User: How does a small helical protein grip a surface made largely of loops, where greasy side chains lie among charged ones and exposed backbone? The target is 2-nitropropane dioxygenase from the Terrabacteria group, and the binder has 92 residues.

Target: MLTTQITQTYHLTTPIISAGMAFVATPKLAAAVSNAGGMGTFSAFMSPPEELRALIRQTRSLSDRPFGIDFITAAANDDHIAICMAERVPVVIFFWSFPPLDWVTQLQNAGVKVWMQVGSLAEATQAKAQGFDAIIAQGQEGGGHNRSEASIFSLLPAICREVAPIPVIAAGGIIDGRGLVAALALGAEAVWCGTRFLASEEAYAHPEYKARVVTATVGDTTRTTLFGPEMPGQLMRVLRNLAVNQWGDRVADATKHGPTQPAIGSTILGGQALPMPKFSAILPTPDTSGDFEEMCLTAGESSGNITAIKSARDILWEMENEALDLLTYRLQAITKEQNLMAAG

Starting binder: MITEEEIEEGAEEFEERLEKILEKANDPNFPENPPDIALELFELFVFFVFFVDDVEREGIGGGPFDEKREKYQELVDWWMDLLEKLMKKLRQ

Folding the sequences together gives this model.
């Protein structure tokens, strides 16, 4: 069993955490990951406070294990925080902007652990100063919204040294036991996986979206500001498709002409059927229909190494066993081969 | 770099767009199934969320703009209440 500061503090059997992916990371996915011995995270993006309470209760109906709630900070309010305290949520994660300091202290005083996701050394230094219980370091490899300054291989050791002794959780490009061992070797206490769990049975993503992750090859993602003209200039890592290939170098043109283009499909958002505009940042869910070559398909660089859709349980089991196999046999075999030659 | 003028302009744009949504939602001739309102609410919500992020990224959130951040949080509160009410209305 892999034992880290994170597994000990949060009572996990493996240091693997599923990311709170907007649209995709529902209570079903979070519960499945937590039941398998990691920690699941669901997204509270666009959830009003009463919906948040319902999502918490739903998660608990499916699992008695620890879980987290991911907030885009600016979309949270005092009622969200009060609900997290009243429901005694195990972990609250803030992403994209820093929360007010009094939210962090209120949550911590109520026994709620508070994490911050960062993409730079400067942000990590600020997170340390504000006293978060853990810091998620997202490298440029990460799917979805991503303004990270460096790859995880470089970013992670720097952040670990800067924020010690706060545990650091590695995010971006980690989909298997090799990535897990590499992250631990670089100083991480756990891994935060988005794309690997996007390609899971439990993820609330359209089957074509999951299939595109599985069929991707290395180099099939890019960071772009093409999607979400309502939030201009915000970088996302997405799978390359016809929209990206045609418009990725012409974002100013895309932004100007997108509102006049035909809808590229339809979906359900907030219980309401609506057309999907061209270049929308709305991700395809099981309720979505339309042209996936035109849609925003966020995914990390490691998509090229994901070859199958699997249950959350099988993903965790395989990652843990591959990590243990690498530590126990592959690295030992490298040392044994050298020792046998010397003894010979 | 975002300026104080750009922050004020962003807040004004948010309020203007929200008022237009409210006018549509309260129009007695409002369509029975108004997908445009839901899409406009989504787009306005995303605009607001990332506008606040731009303010925070420039380091303004911990300094002289803390009071402006509280104003924006009040708008988030109002937005969430409005979204919940509108979703109930559209589900009928």

Model: It has to cover the greasy patches while leaving polar groups with partners or water. Every structure here is modelled, so each effect on binding is a prediction, not a measurement. Each round edits the binder and compares it with the reference, the best design so far.

User: Binder Leu90, in helix 3, grazes target Gln272. Would Leu90 to Ile help or hurt?

Model: Neither, really, by prediction, so the reference stays. Ile90 rests on target Gly271, and binder Met87 reaches target Glu51. One small contact seems to replace another.

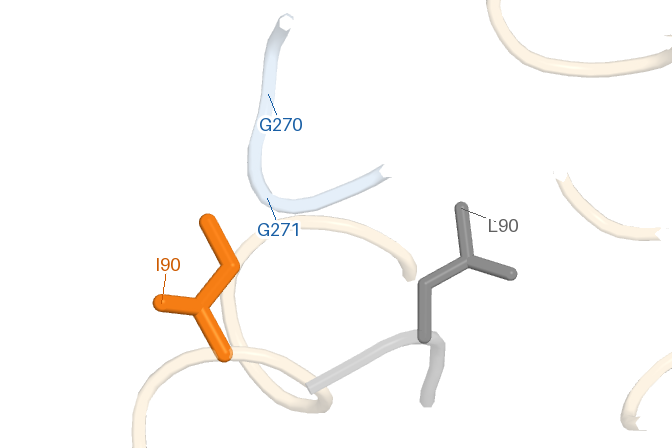
Leu90 to Ile near target Gly270 and Gly271, with the old binder overlaid on the new pose, the old side chain gray, the new orange and target residues blue. These views use one predicted model apiece and draw its polar contacts as dashes; the discussion ignores those that don't recur across predictions.

User: Pro35, in binder helix 2, lies against target Leu274. Is Pro35 to Gly predicted to bind less well than the reference?

Model: No, better binding is predicted, and this becomes the reference. Gly35 only skims target residues 272 to 275, while binder Leu90 settles against Gln272. Removing the rigid ring may let the binder seat more comfortably.

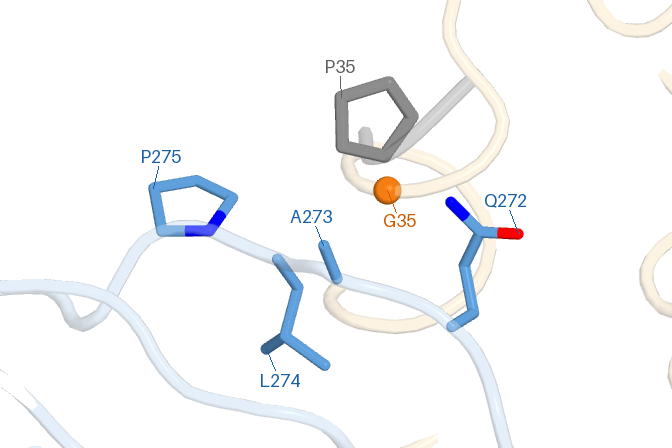
Pro35 to Gly beside target Gln272, Ala273, Leu274 and Pro275.

User: Phe50, in helix 2, touches target Trp96, His145, Met231 and Gln234. Judge Phe50 to Thr: does binding drop?

Model: Yes, predicted binding drops sharply, and the edit is discarded. No reliable pose emerges, so contacts cannot explain it. Threonine's polar, branched side chain might sit badly here.

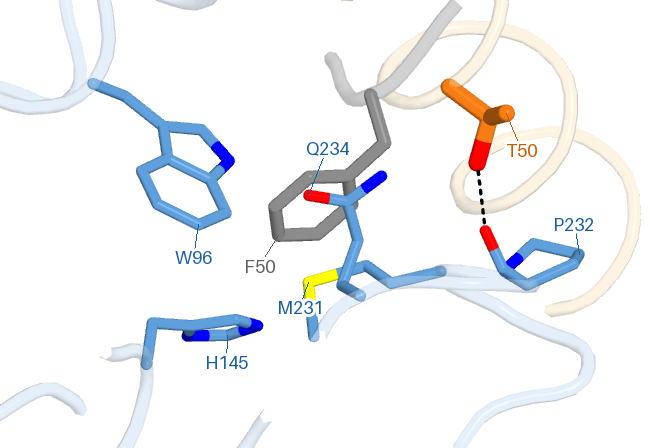
Phe50 to Thr near target Trp96, His145, Met231 and Gln234.

User: Binder Gly35 skims the loop around target Leu274, and binder Phe45 meets the target's Phe45, Met46 and Ala75. Would Gly35 to Ile with Phe45 to Met help or hurt?

Model: Hurt, and heavily, in the prediction, so the reference stands. The model finds no trustworthy placement. Crowding at 35 or losing the ring at 45 could be responsible.

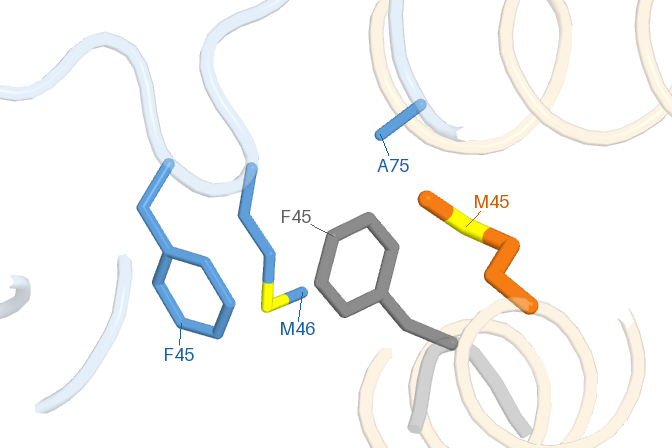
Phe45 to Met, overlaid on the earlier pose, with target Phe45, Met46 and Ala75.

User: Leu83, in helix 3, sits on target Pro48. Should one expect Leu83 to Tyr to bind less well?

Model: No, one expects better binding, and Tyr83 is carried forward. It still covers Pro48, and binder Glu56 gains packing against target Ser97. Aromatic faces often stack well on proline, which may explain the gain.

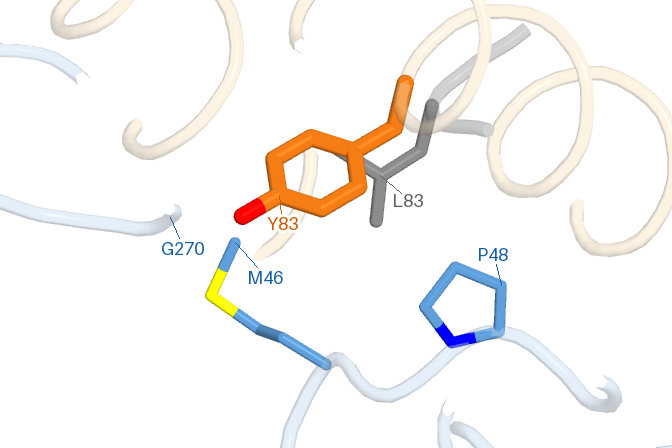
Leu83 to Tyr with target Met46, Pro48 and Gly270.

User: Binder Leu90 now leans on target Gln272. Judge Leu90 to Ile in this setting: does binding drop?

Model: Yes, computed binding drops, so leucine stays. Ile90 still touches Gln272 and binder Asp53 gains a hydrogen bond to target Trp96, but binder Glu56 loses one to target Ser97. The once neutral swap may matter now that leucine fits more closely.

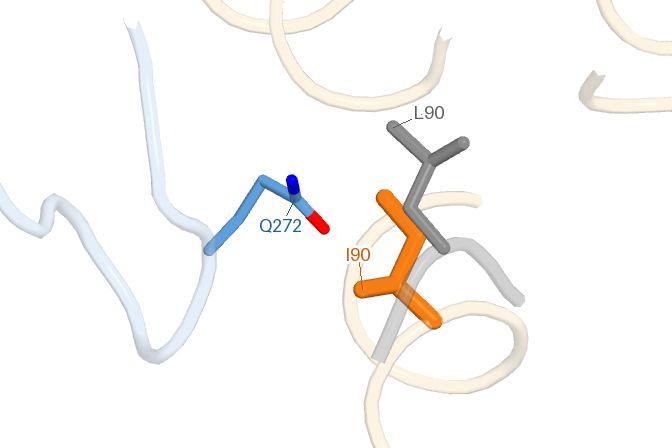
Leu90 to Ile against target Gln272.

User: Pro34, in helix 2, just brushes target Gln272. Would Pro34 to Ser help or hurt?

Model: Neither, the model suggests, and the reference is unchanged. Ser34 hydrogen-bonds to Gln272 and binder Val76 meets target Ala75, while binder Arg69 leaves target Pro100. The new bond may merely replace one with water.

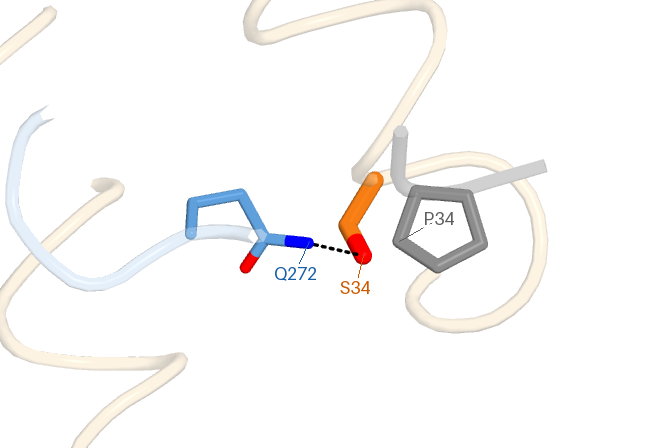
Pro34 to Ser beside target Gln272.

User: Binder Arg57 forms a salt bridge with target Glu123 and lies against the like-charged Arg147; binder Tyr83 covers target Pro48. Is Arg57 to Gln with Tyr83 to Phe predicted to bind less well?

Model: Yes, the predicted binding is weaker, and neither edit is kept. Gln57 lacks the bridge and hardly reaches Arg147, while Phe83 touches target Met46 and Pro48. Binder Asp54 also loses its hydrogen bond to target Gln234. The missing charge or the missing hydroxyl could be the cause.

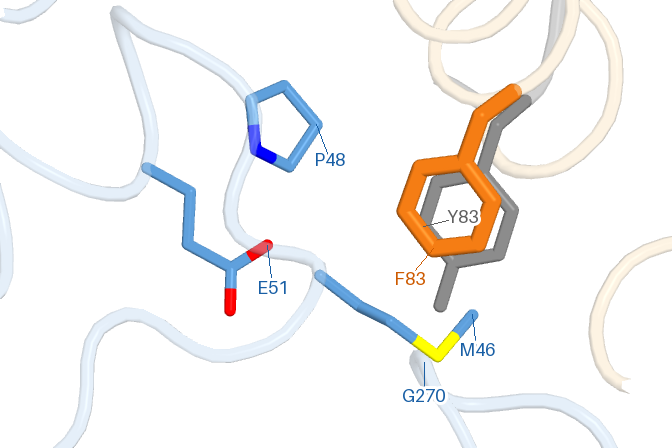
Tyr83 to Phe among target Met46, Pro48, Glu51 and Gly270.

User: Arg91, in helix 3, hydrogen-bonds to the backbone of target Gly270. Judge Arg91 to Gln: does binding fall?

Model: No, it holds steady in the model, and arginine stays. Gln91 makes the same bond, so a neutral donor apparently suffices.

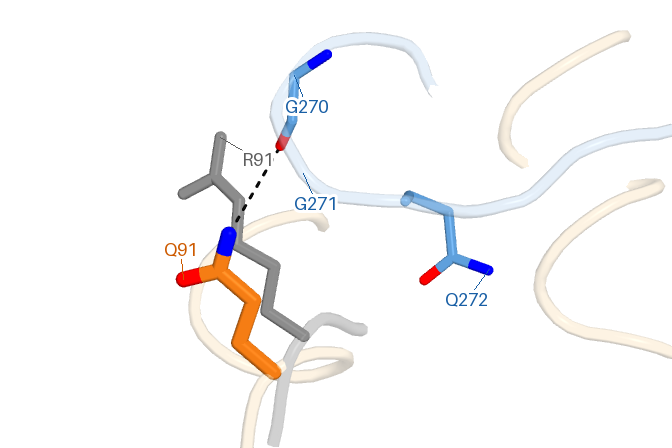
Arg91 to Gln near target Gly270, Gly271 and Gln272.

User: Glu56, in helix 2, touches and hydrogen-bonds to target Ser97. Would Glu56 to Gln help or hurt?

Model: Neither is predicted, so the reference remains. Gln56 keeps both contacts, suggesting that the serine needs no charged partner.

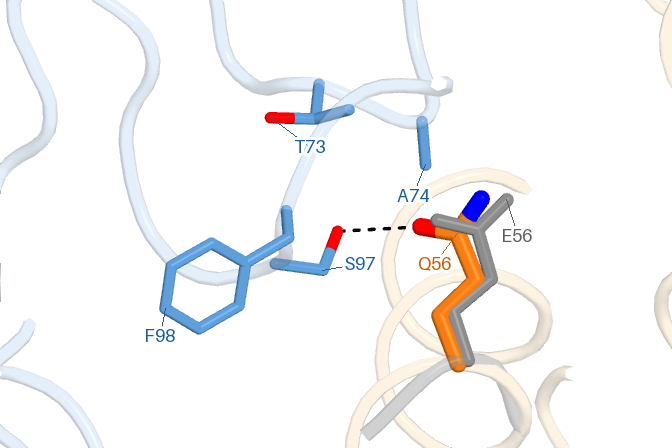
Glu56 to Gln near target Ser97 and Phe98.

User: Back at binder Leu90, against target Gln272, is Leu90 to Val expected to bind less well?

Model: Yes, it is predicted to bind more weakly, and valine is set aside. It still touches Gln272, but binder Glu56 again loses its bond to target Ser97. Valine and isoleucine both branch next to the backbone, which may suit this helical position poorly in the current fit.

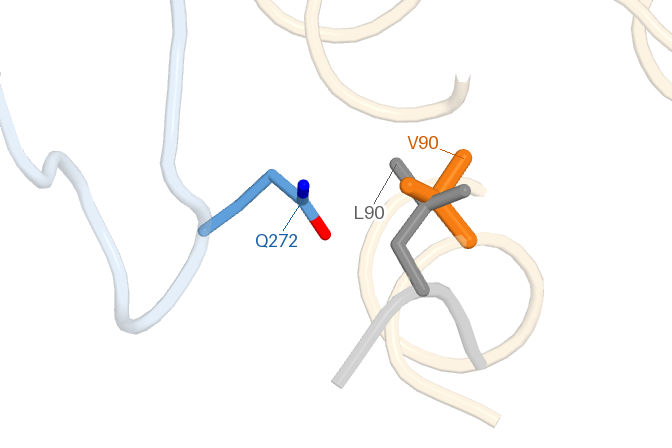
Leu90 to Val against target Gln272.

User: Ala38, in helix 2, contacts target Gln272, and binder Phe45 covers target Phe45, Met46 and Ala75. Judge Ala38 to Ile with Phe45 to Glu: does binding drop?

Model: Yes, modelled binding drops, and both are rejected. Ile38 adds target Leu269 and Leu274, but Glu45 retains only Ala75, and hydrogen bonds to target Gln234 and Ser97 disappear. A charge on a greasy patch is a plausible cause, though Ile38 could contribute.

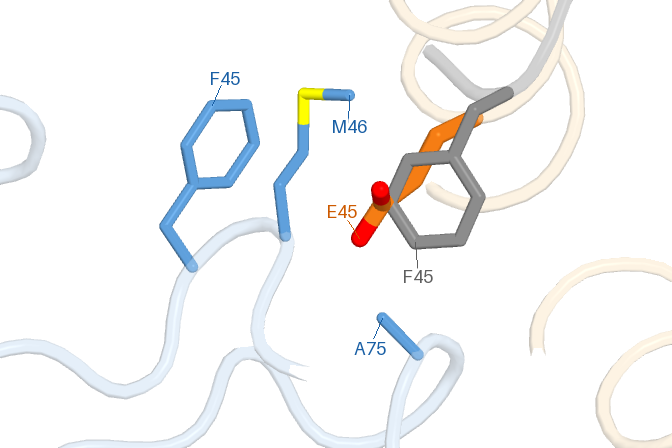
Phe45 to Glu facing target Phe45, Met46 and Ala75.

User: Met80, in helix 3, rests on target Ser47 and Pro48. Would Met80 to Tyr help or hurt?

Model: Help, by prediction, making this the reference. Tyr80 keeps both contacts, adds target Met46 and His80, and hydrogen-bonds to the backbone of target Ala75. It probably gains by filling space and satisfying a polar group at once.

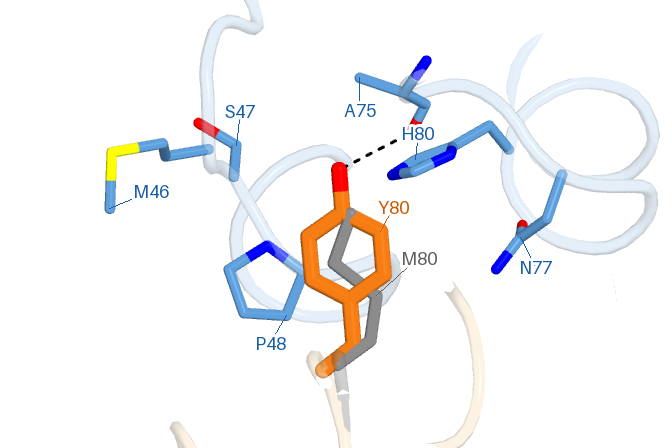
Met80 to Tyr among target Met46, Ser47, Pro48, Ala75 and His80.

User: Binder Phe45 still lies on target Phe45, Met46 and Ala75. Is Phe45 to Tyr predicted to bind less well than the reference?

Model: No, comparable binding is predicted, and phenylalanine stays. Tyr45 preserves the packing and bonds to the Met46 backbone, while binder Arg91 slips off target Gly271. The hydroxyl may only repay the cost of shedding its water.

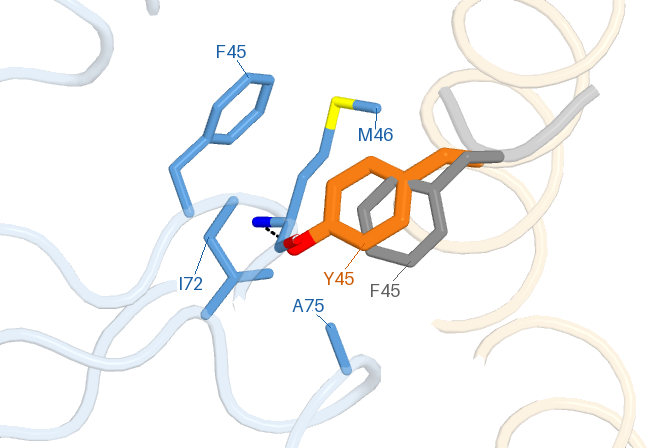
Phe45 to Tyr with target Phe45, Met46, Ile72 and Ala75.

User: Binder Phe45 has those same partners, and Asp54, in helix 2, hydrogen-bonds to target Gln234. Judge Phe45 to Tyr with Asp54 to Tyr: does binding drop?

Model: No, predicted binding holds level, leaving the reference in place. Tyr45 behaves as before, and Tyr54 finds no lasting partner. Binder Phe47 replaces Val46 on target Met231, and binder Phe48 reaches target Ala74. Since Tyr45 alone is neutral, the Asp54 bond appears dispensable or compensated.

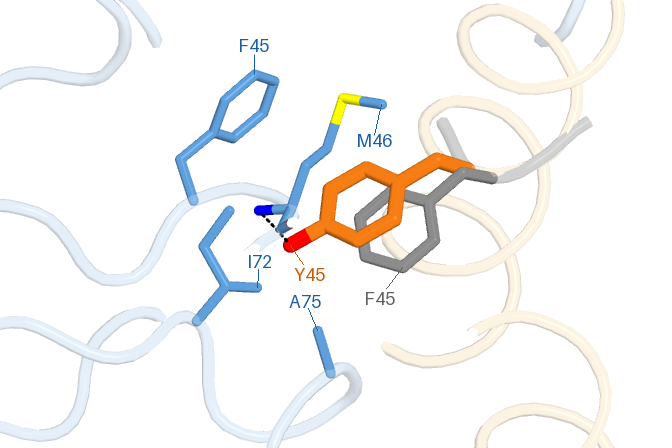
Phe45 to Tyr in the double variant, with target Phe45, Met46 and Ala75.

User: Binder Pro34 brushes target Gln272, and binder Phe50 presses on target His145, Met231 and Gln234. Would Pro34 to Ala with Phe50 to Gly help or hurt?

Model: Help, the model predicts, and both are kept. Ala34 packs against Gln272, while Gly50 only grazes target Trp96, Met231 and Gln234. Binder Asp53 gains a hydrogen bond to Gln234, and binder Phe48 meets target Ala74. Glycine may make room without threonine's branching, but neither edit can be credited alone.

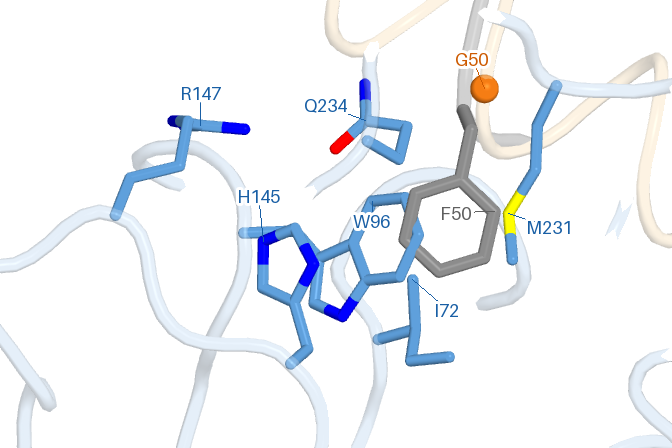
Phe50 to Gly near target Trp96, His145, Met231 and Gln234.

User: Which design comes out best overall?

Model: That one, carrying Ala34, Gly35, Gly50, Tyr80 and Tyr83. It is predicted to bind far better than the start, with a confidently modelled interface.

Final binder: MITEEEIEEGAEEFEERLEKILEKANDPNFPENAGDIALELFELFVFFVGFVDDVEREGIGGGPFDEKREKYQELVDWWYDLYEKLMKKLRQ

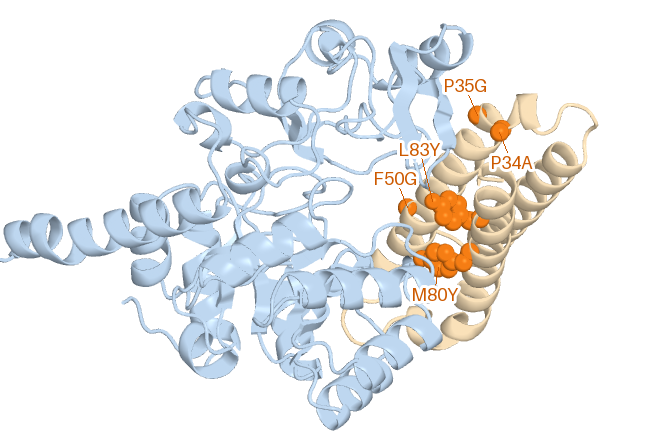
The final complex, with the target pale blue, the binder pale orange and side chains that differ from the start as orange spheres.

User: So what does this target want from a binder?

Model: The predictions favor aromatic cover around target Met46 and Pro48: phenylalanine or tyrosine at binder position 45, and tyrosine at 80 and 83. Near target Gln272 they favor glycine at 35 and leucine at 90. Alanine at 34 and glycine at 50 are supported only as a pair.

Two further anchors are modelled but untested: binder Phe42 among target Phe23, Met46, Leu269 and Ile282, and binder Asp53 paired with target Arg147. Positions 56 and 91 make hydrogen bonds that glutamine can also supply.

The predictions argue against threonine at 50 and, once Leu90 is seated, isoleucine or valine there. With less certainty, since these edits come in pairs, they discourage bulk at 35 or 38, a nonaromatic residue at 45, and giving up Arg57 together with the Tyr83 hydroxyl.